Editing a helical minibinder against UDP-N-acetylmuramate--L-alanine ligase

The surface covered by this binder was a patch of loops and helices on UDP-N-acetylmuramate--L-alanine ligase from Bacteroidota, an enzyme of bacterial cell wall synthesis. It mixed phenylalanine rings with polar side chains such as serine, threonine and asparagine. All structures and outcomes described here came from computer predictions, and none from experiment.

Target sequence: MTTENFYKAASTFSGAGRRLELIKATSDKAIYRDFAHSPSKLKATVAAVKEQFPERKLVACMELHTFSSLSENFLEQYAGSMNDADVPVVYFNPQTIAHKKLAQISEEQVAKAFENNNLVVFTDQEAMRNHIQNSFTSNSVLLMMSSGTFDGLDLHKIQF

Starting minibinder, 77 residues long: MSKREIRMKIRKLIRKLIRKKRKLRRIRRKKRKKMAGKSEAEQERIREEFHDDEIEVEDMIHYIEFEIRKLRKKLAQ

The two are predicted to dock like this:
Amino acid sequence: MTTENFYKAASTFSGAGRRLELIKATSDKAIYRDFAHSPSKLKATVAAVKEQFPERKLVACMELHTFSSLSENFLEQYAGSMNDADVPVVYFNPQTIAHKKLAQISEEQVAKAFENNNLVVFTDQEAMRNHIQNSFTSNSVLLMMSSGTFDGLDLHKIQF
Amino acid sequence: MSKREIRMKIRKLIRKLIRKKRKLRRIRRKKRKKMAGKSEAEQERIREEFHDDEIEVEDMIHYIEFEIRKLRKKLAQ
Repeated sequence: MTTENFYKAASTFSGAGRRLELIKATSDKAIYRDFAHSPSKLKATVAAVKEQFPERKLVACMELHTFSSLSENFLEQYAGSMNDADVPVVYFNPQTIAHKKLAQISEEQVAKAFENNNLVVFTDQEAMRNHIQNSFTSNSVLLMMSSGTFDGLDLHKIQF
Repeated sequence: MSKREIRMKIRKLIRKLIRKKRKLRRIRRKKRKKMAGKSEAEQERIREEFHDDEIEVEDMIHYIEFEIRKLRKKLAQ
């Protein structure tokens, strides 16, 4: 499948939601967005991107935005889901948890649940953006996964 | 929790699951009907309009399925 055919196929999906969208690319760097939010979809998407770019550094970011992903008793379902990423990142906004009337969870609980020693967890969007920017170097792929928007992060403004 | 109590909770969750799956199908049908015959730009706006509701119901389905699986494992012990 050519890059244009892949992009066109992804943009014509309906009903099931969008999958893997190319935001911007150069010869050695790319930014992708995906609506993966469940543990199995997250794992499959991370693995697929790493398999497509096996020699590039994969910076993979997940926003915990849904009711299930922010529920303490469900978090363990994410164990190992980001293990194919070279730089695994998780972001969540404690205000989203409060709005959904869920018990607060901590960065430490999330890190433990994912069972990944390389995982960095953020609750500050600016701190996450800086980490992503510092990690997104030559021969890297940035994969941003959320049903939301990372609290309004503009992926087109990420510097190459 | 007794095995009888576990079975009753599973039955309640299955009924809720069926209702949520019906709701998801209704949301998706309404979205497709509204998109029919529209331009690509209008279709994208309609997808955005339904996005949060569709994700919320889909997510609740996954959560209920998870709870049923946990309870079924307890019955097998």

The binder met the target mainly through its second helix, from His51, beside the target's Phe35, to Phe66, beside the target's Phe74. Each candidate was made from the best design so far and compared with it.

The first candidate changed binder Tyr63 to Phe, Phe66 to Leu and Lys70 to Arg. Tyr63 had rested against target Phe67, Ser68 and Phe74 and hydrogen-bonded to Asn73. Phe66 had lain on target Asn73, Phe74 and Gln77, while Lys70 had no lasting contact. Together the edits were predicted to destabilize the complex greatly, and they were dropped. No reliable bound arrangement emerged. Losing the tyrosine hydroxyl or the ring at position 66 could have been responsible, but the effects could not be separated.

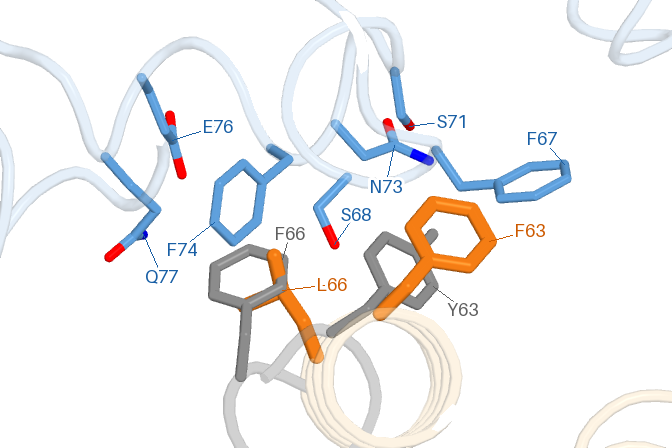
Binder Tyr63 to Phe and Phe66 to Leu near target Phe67, Asn73, Phe74 and Gln77, with old side chains in gray, new ones in orange and target residues in blue. Dashes in these pictures mark polar contacts in a single prediction; the text follows the consensus of the predictions, so the two can differ.

Next came Arg28 to Lys in the binder's first helix and Glu44 to Asn in its second. Arg28 had grazed target Gly15 and Ala16, and Glu44 had just reached target Arg18. Predicted stability stayed about the same, so the starting design was retained. Neither new residue kept up a contact, which suggested that those faint touches had contributed little.

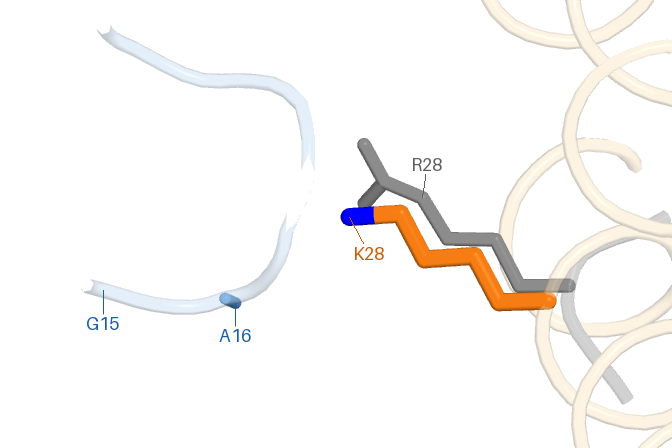
Binder Arg28 to Lys beside target Gly15 and Ala16.

Another candidate paired Arg28 to Ile, at that same light contact with target Gly15 and Ala16, with Lys70 to Phe, where the binder had no regular partner. The pair was predicted to destabilize the complex and was set aside. Neither replacement engaged the target, so the contacts offered little explanation. Hydrophobic side chains left in water may have been a liability.

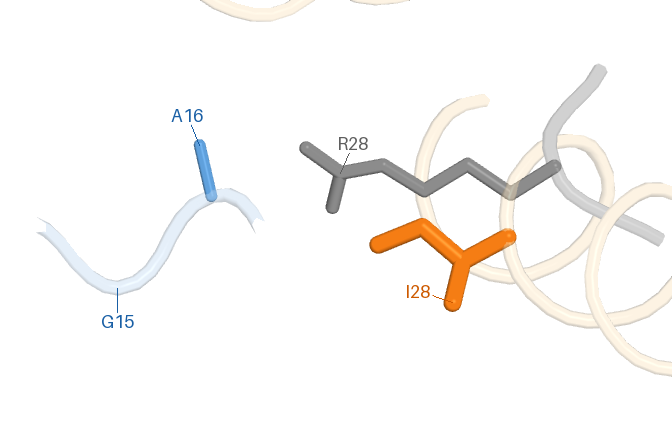
Binder Arg28 to Ile beside target Gly15 and Ala16.

Binder Met35 to Gln, Arg47 to Val and Tyr63 to Asp were then tried together. Only Tyr63 had held the target steadily, at Phe67, Ser68, Asn73 and Phe74. The prediction was a severe destabilization, with the binder's placement left uncertain. A short, charged aspartate would be a poor neighbor for phenylalanine rings, making it the likeliest cause, though the other edits may have contributed.

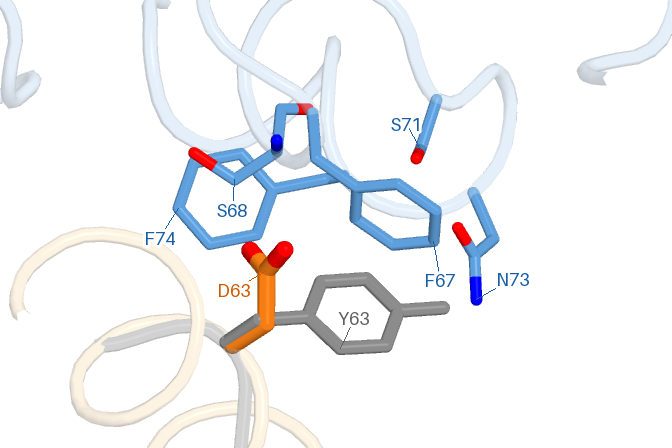
Binder Tyr63 to Asp, overlaid on the earlier pose, with target Phe67, Ser68, Asn73 and Phe74.

The following candidate changed binder Ile55 to Leu and Asp59 to Gly. Ile55 had leaned on target His37 and Ser147. Asp59 had hydrogen-bonded to the side chains of target Thr66 and Ser68 and to the backbone of Phe67 and Ser68. This complex was predicted to be far less stable, and it had no dependable geometry. Glycine has no side chain to make those bonds and also loosens helices, which plausibly mattered more than exchanging isoleucine for its isomer.

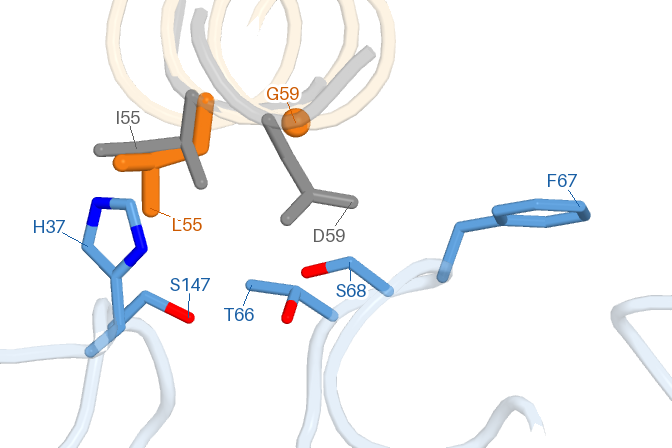
Binder Asp59 to Gly and Ile55 to Leu, overlaid on the earlier pose, with target His37, Thr66, Phe67, Ser68 and Ser147.

Lys9 to Glu altered a binder residue with no persistent contact, and the accompanying Ile55 to Val trimmed the side chain lying against target His37 and Ser147. The edits left predicted stability essentially unchanged and were not kept. Valine reached the same target residues, so the extra carbon of isoleucine appeared dispensable.

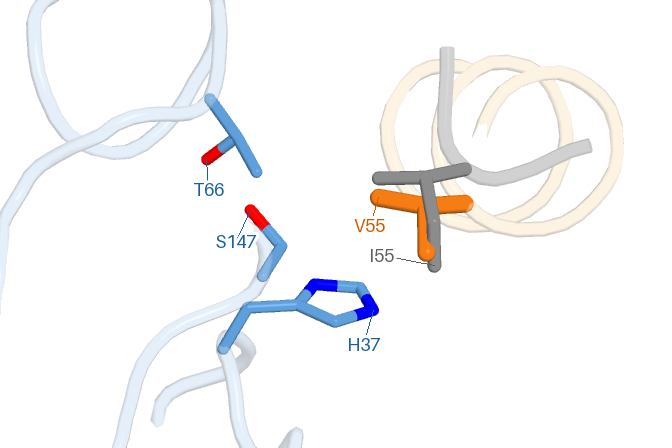
Binder Ile55 to Val among target His37, Thr66 and Ser147.

The next candidate combined binder Arg47 to Asp, His62 to Ser and Phe66 to Leu. Arg47 had no steady partner, His62 had touched target Ser38, and Phe66 had covered target Asn73, Phe74 and Gln77. A large destabilization was predicted, and the new contacts could not be read reliably. Leucine at position 66 had again accompanied a large loss, hinting that the ring mattered, although it had never been the sole edit.

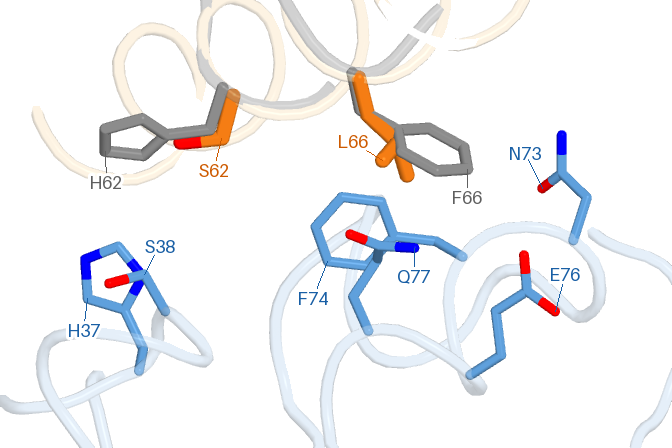
Binder Phe66 to Leu and His62 to Ser, overlaid on the earlier pose, with target Ser38, Asn73, Phe74 and Gln77.

A single edit, Glu67 to Asp, shortened a binder side chain that had brushed target Asn73. It was predicted to destabilize the complex. Aspartate kept the charge but lost the touch. Its weaker tendency to form helices may also have unsettled the turn carrying the binder's Tyr63 and Phe66.

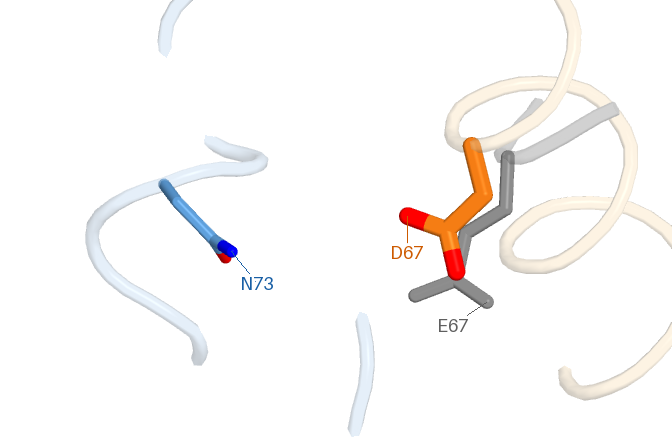
Binder Glu67 to Asp near target Asn73.

Binder Tyr63 to Gln was also tested alone, replacing the residue that sat on target Phe67, Ser68 and Phe74 and bonded to Asn73. In the prediction, this destabilized the complex sharply. Glutamine retained only the contact with Ser68, and a new hydrogen bond from binder Arg69 to target Gln77 did not compensate. This isolated the importance of Tyr63, probably because it offered both a broad ring and a polar tip.

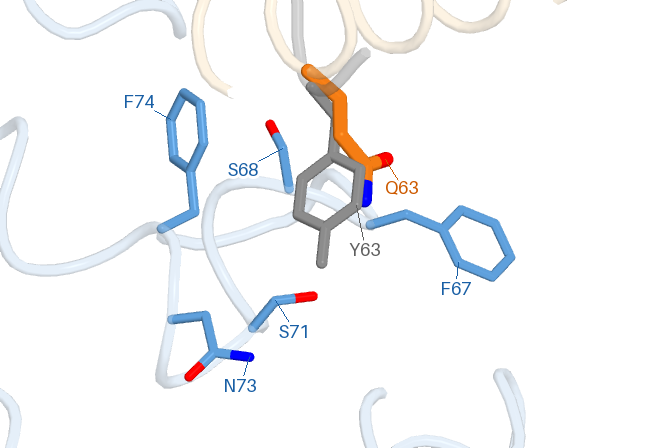
Binder Tyr63 to Gln with target Phe67, Ser68, Asn73 and Phe74.

One helical turn along, Phe66 to Lys replaced the binder ring resting on target Asn73, Phe74 and Gln77. The edit was predicted to be strongly destabilizing, and no trustworthy bound structure resulted. A flexible, charged lysine presumably could not reproduce the fit of a flat, nonpolar ring against the target's Phe74.

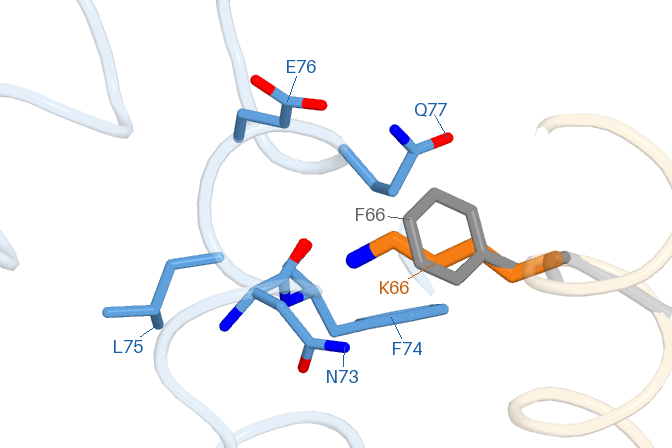
Binder Phe66 to Lys, overlaid on the earlier pose, with target Asn73, Phe74 and Gln77.

Binder His62 to Asn and Arg69 to Ser followed. His62 had lain against target Ser38, and Arg69 had only skimmed target Gln77. The pair proved roughly neutral for predicted stability and was not adopted. Asn62 lightly touched target His37, Ser38 and Phe74, while Ser69 made no regular contact. Neither original side chain seemed essential.

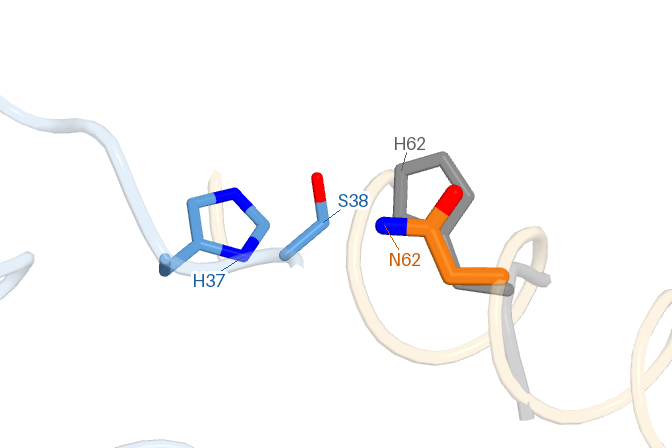
Binder His62 to Asn beside target His37 and Ser38.

Another candidate changed binder Glu54 to His and Asp59 to Met. Glu54 had marginal contact with target Ala16, whereas Asp59 had bonded to the target stretch from Thr66 to Ser68. Predicted stability fell steeply, and the binder could not be placed with any certainty. Methionine favors helices but, like glycine, lacks a carboxylate, so the loss of aspartate's hydrogen bonds was a reasonable explanation for both candidates edited at this position.

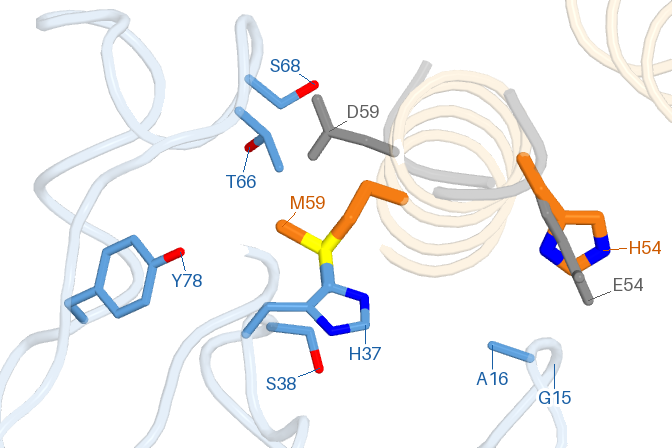
Binder Asp59 to Met and Glu54 to His with target Ala16, His37, Thr66 and Ser68.

Glu67 to Leu returned to the binder position at the fringe of target Asn73. It was predicted to stabilize the complex, and this candidate became the best design so far. Leucine still only grazed Asn73, so no new contact explained the gain. Leucine favors helices and aspartate does so much less, so a steadier helix would fit both results at this position.

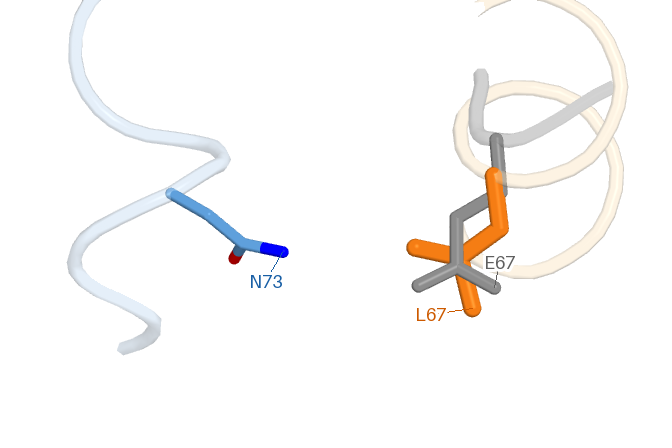
Binder Glu67 to Leu near target Asn73.

With Leu67 in place, the binder received Glu48 to Tyr and His62 to Ile. Glu48 had faintly touched target Arg18, and His62 had no sustained contact in this design. The complex was predicted to be more stable, and both edits were carried forward. Tyr48 hydrogen-bonded to target Arg33 and Ile62 settled against target Ser38 and Phe74, although binder Met60 lost its contact with target Phe67. The longer reach of tyrosine, the nonpolar cover over Phe74, or both could have helped.

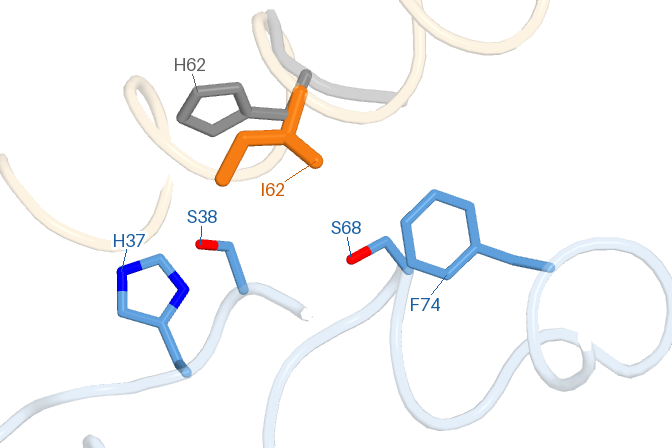
Binder His62 to Ile among target His37, Ser38, Ser68 and Phe74.

The next candidate added binder Arg47 to Phe, Ile55 to Val and Ile64 to Thr. Arg47 now sat near the similarly charged target Arg19, Ile55 touched target Ser147, and Ile64 had no steady partner. These edits were predicted to stabilize the complex, giving a new best design so far. Phe47 lay against target Arg18 and Phe35, and binder Tyr48 also came to rest on Phe35. Val55 kept the Ser147 contact, and Thr64 remained unengaged. Trading charge repulsion for ring packing seemed the likeliest benefit, though no candidate isolated it.

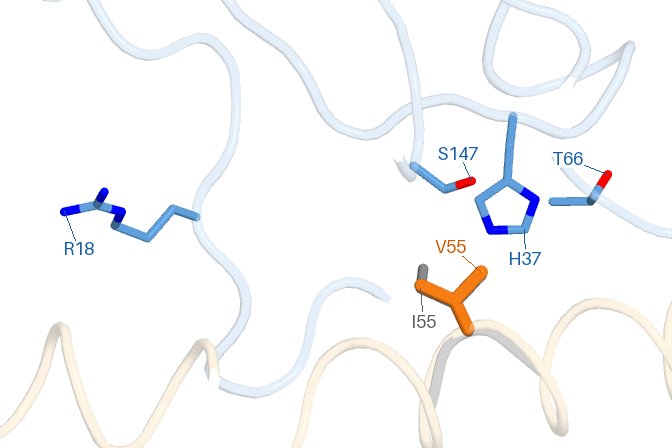
Binder Ile55 to Val with target Arg18, His37, Thr66 and Ser147.

From that design came Lys31 to Asp and Val55 to Asn, at binder residues that had touched target Ala16 and Ser147, respectively. The result was a large predicted destabilization, and the candidate was discarded. Asp31 lost its contact, while Asn55 lay against target Phe35 and Ser147. Binder Tyr48 gained packing against target Glu21 and Arg33, but binder Glu44 came close to the negative charge of Glu21, and binder Glu58 lost a hydrogen bond to target His37. These scattered changes suggested that the binder had shifted into a less favorable fit.

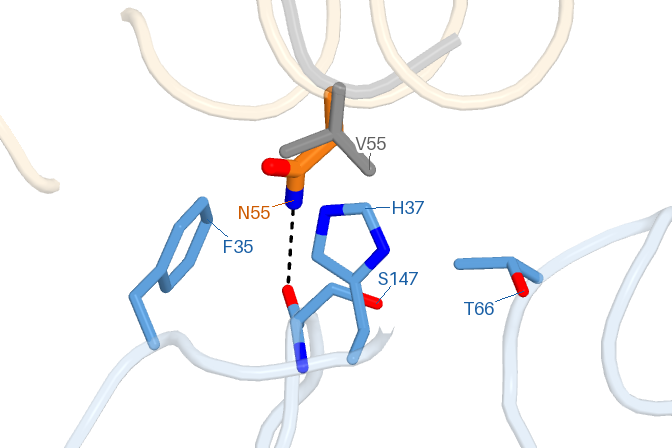
Binder Val55 to Asn among target Phe35, His37, Thr66 and Ser147.

His51 to Phe exchanged a binder ring that had pressed on target Phe35 and hydrogen-bonded to the backbone of target Ser147. Predicted stability hardly moved, and histidine stayed. Phe51 lay against both target residues without the hydrogen bond, so nonpolar contact may have made up for its loss.

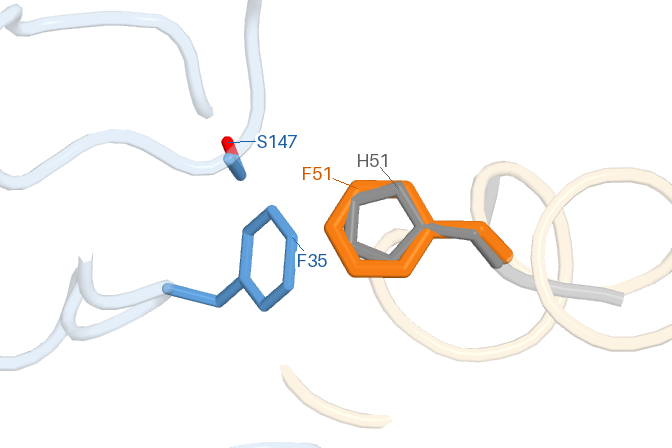
Binder His51 to Phe beside target Phe35 and Ser147.

Lys31 to Ala and Val55 to Glu revisited the binder's contacts with target Ala16 and Ser147. They were predicted to destabilize the complex and were not kept. Ala31 had no lasting contact. Glu55 touched target Thr66 and Ser147 and hydrogen-bonded to the latter, yet the bond from binder Glu58 to target His37 disappeared again. Both candidates with a polar residue at position 55 also lacked Lys31, so either change might have caused the losses.

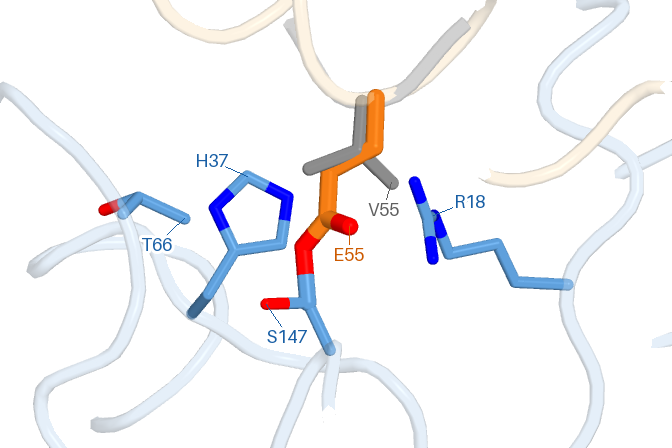
Binder Val55 to Glu with target Arg18, His37, Thr66 and Ser147.

The best design overall carried Arg47 to Phe, Glu48 to Tyr, Ile55 to Val, His62 to Ile, Ile64 to Thr and Glu67 to Leu. Its complex was predicted to be far more stable than the starting one, and its interface was modelled with confidence.

Final sequence: MSKREIRMKIRKLIRKLIRKKRKLRRIRRKKRKKMAGKSEAEQERIFYEFHDDEVEVEDMIIYTEFLIRKLRKKLAQ

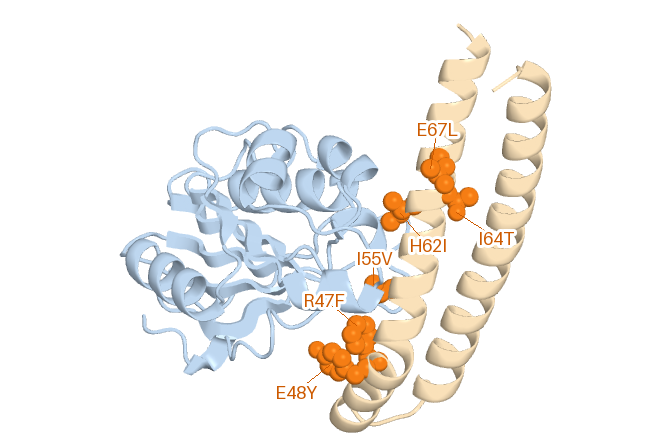
The whole final complex, with the target in pale blue, the binder in pale orange and side chains that differ from the start as orange spheres.

Against this target, the predictions favored a binder helix presenting Tyr63 and Phe66 to the patch around target Phe74, and Asp59 to the hydroxyls and backbone of target Thr66 to Ser68. Single edits supported both aromatic residues, while the case for Asp59 rested on its bonds and on combined edits. Every candidate that replaced any of these three fared far worse.

Around that core, the favored binder had aromatic residues at positions 47 and 48 facing target Arg18, Arg33 and Phe35, histidine or phenylalanine at 51, valine or isoleucine at 55, isoleucine at 62 and a helix-friendly leucine at 67. It also kept Lys31 against target Ala16, Glu44 in a salt bridge with target Arg18, and Glu58 paired with target His37 and Lys41. The predictions argued against aspartate at 67, against a polar residue at 55 combined with the loss of Lys31 and, more tentatively, against a positive charge near target Arg19.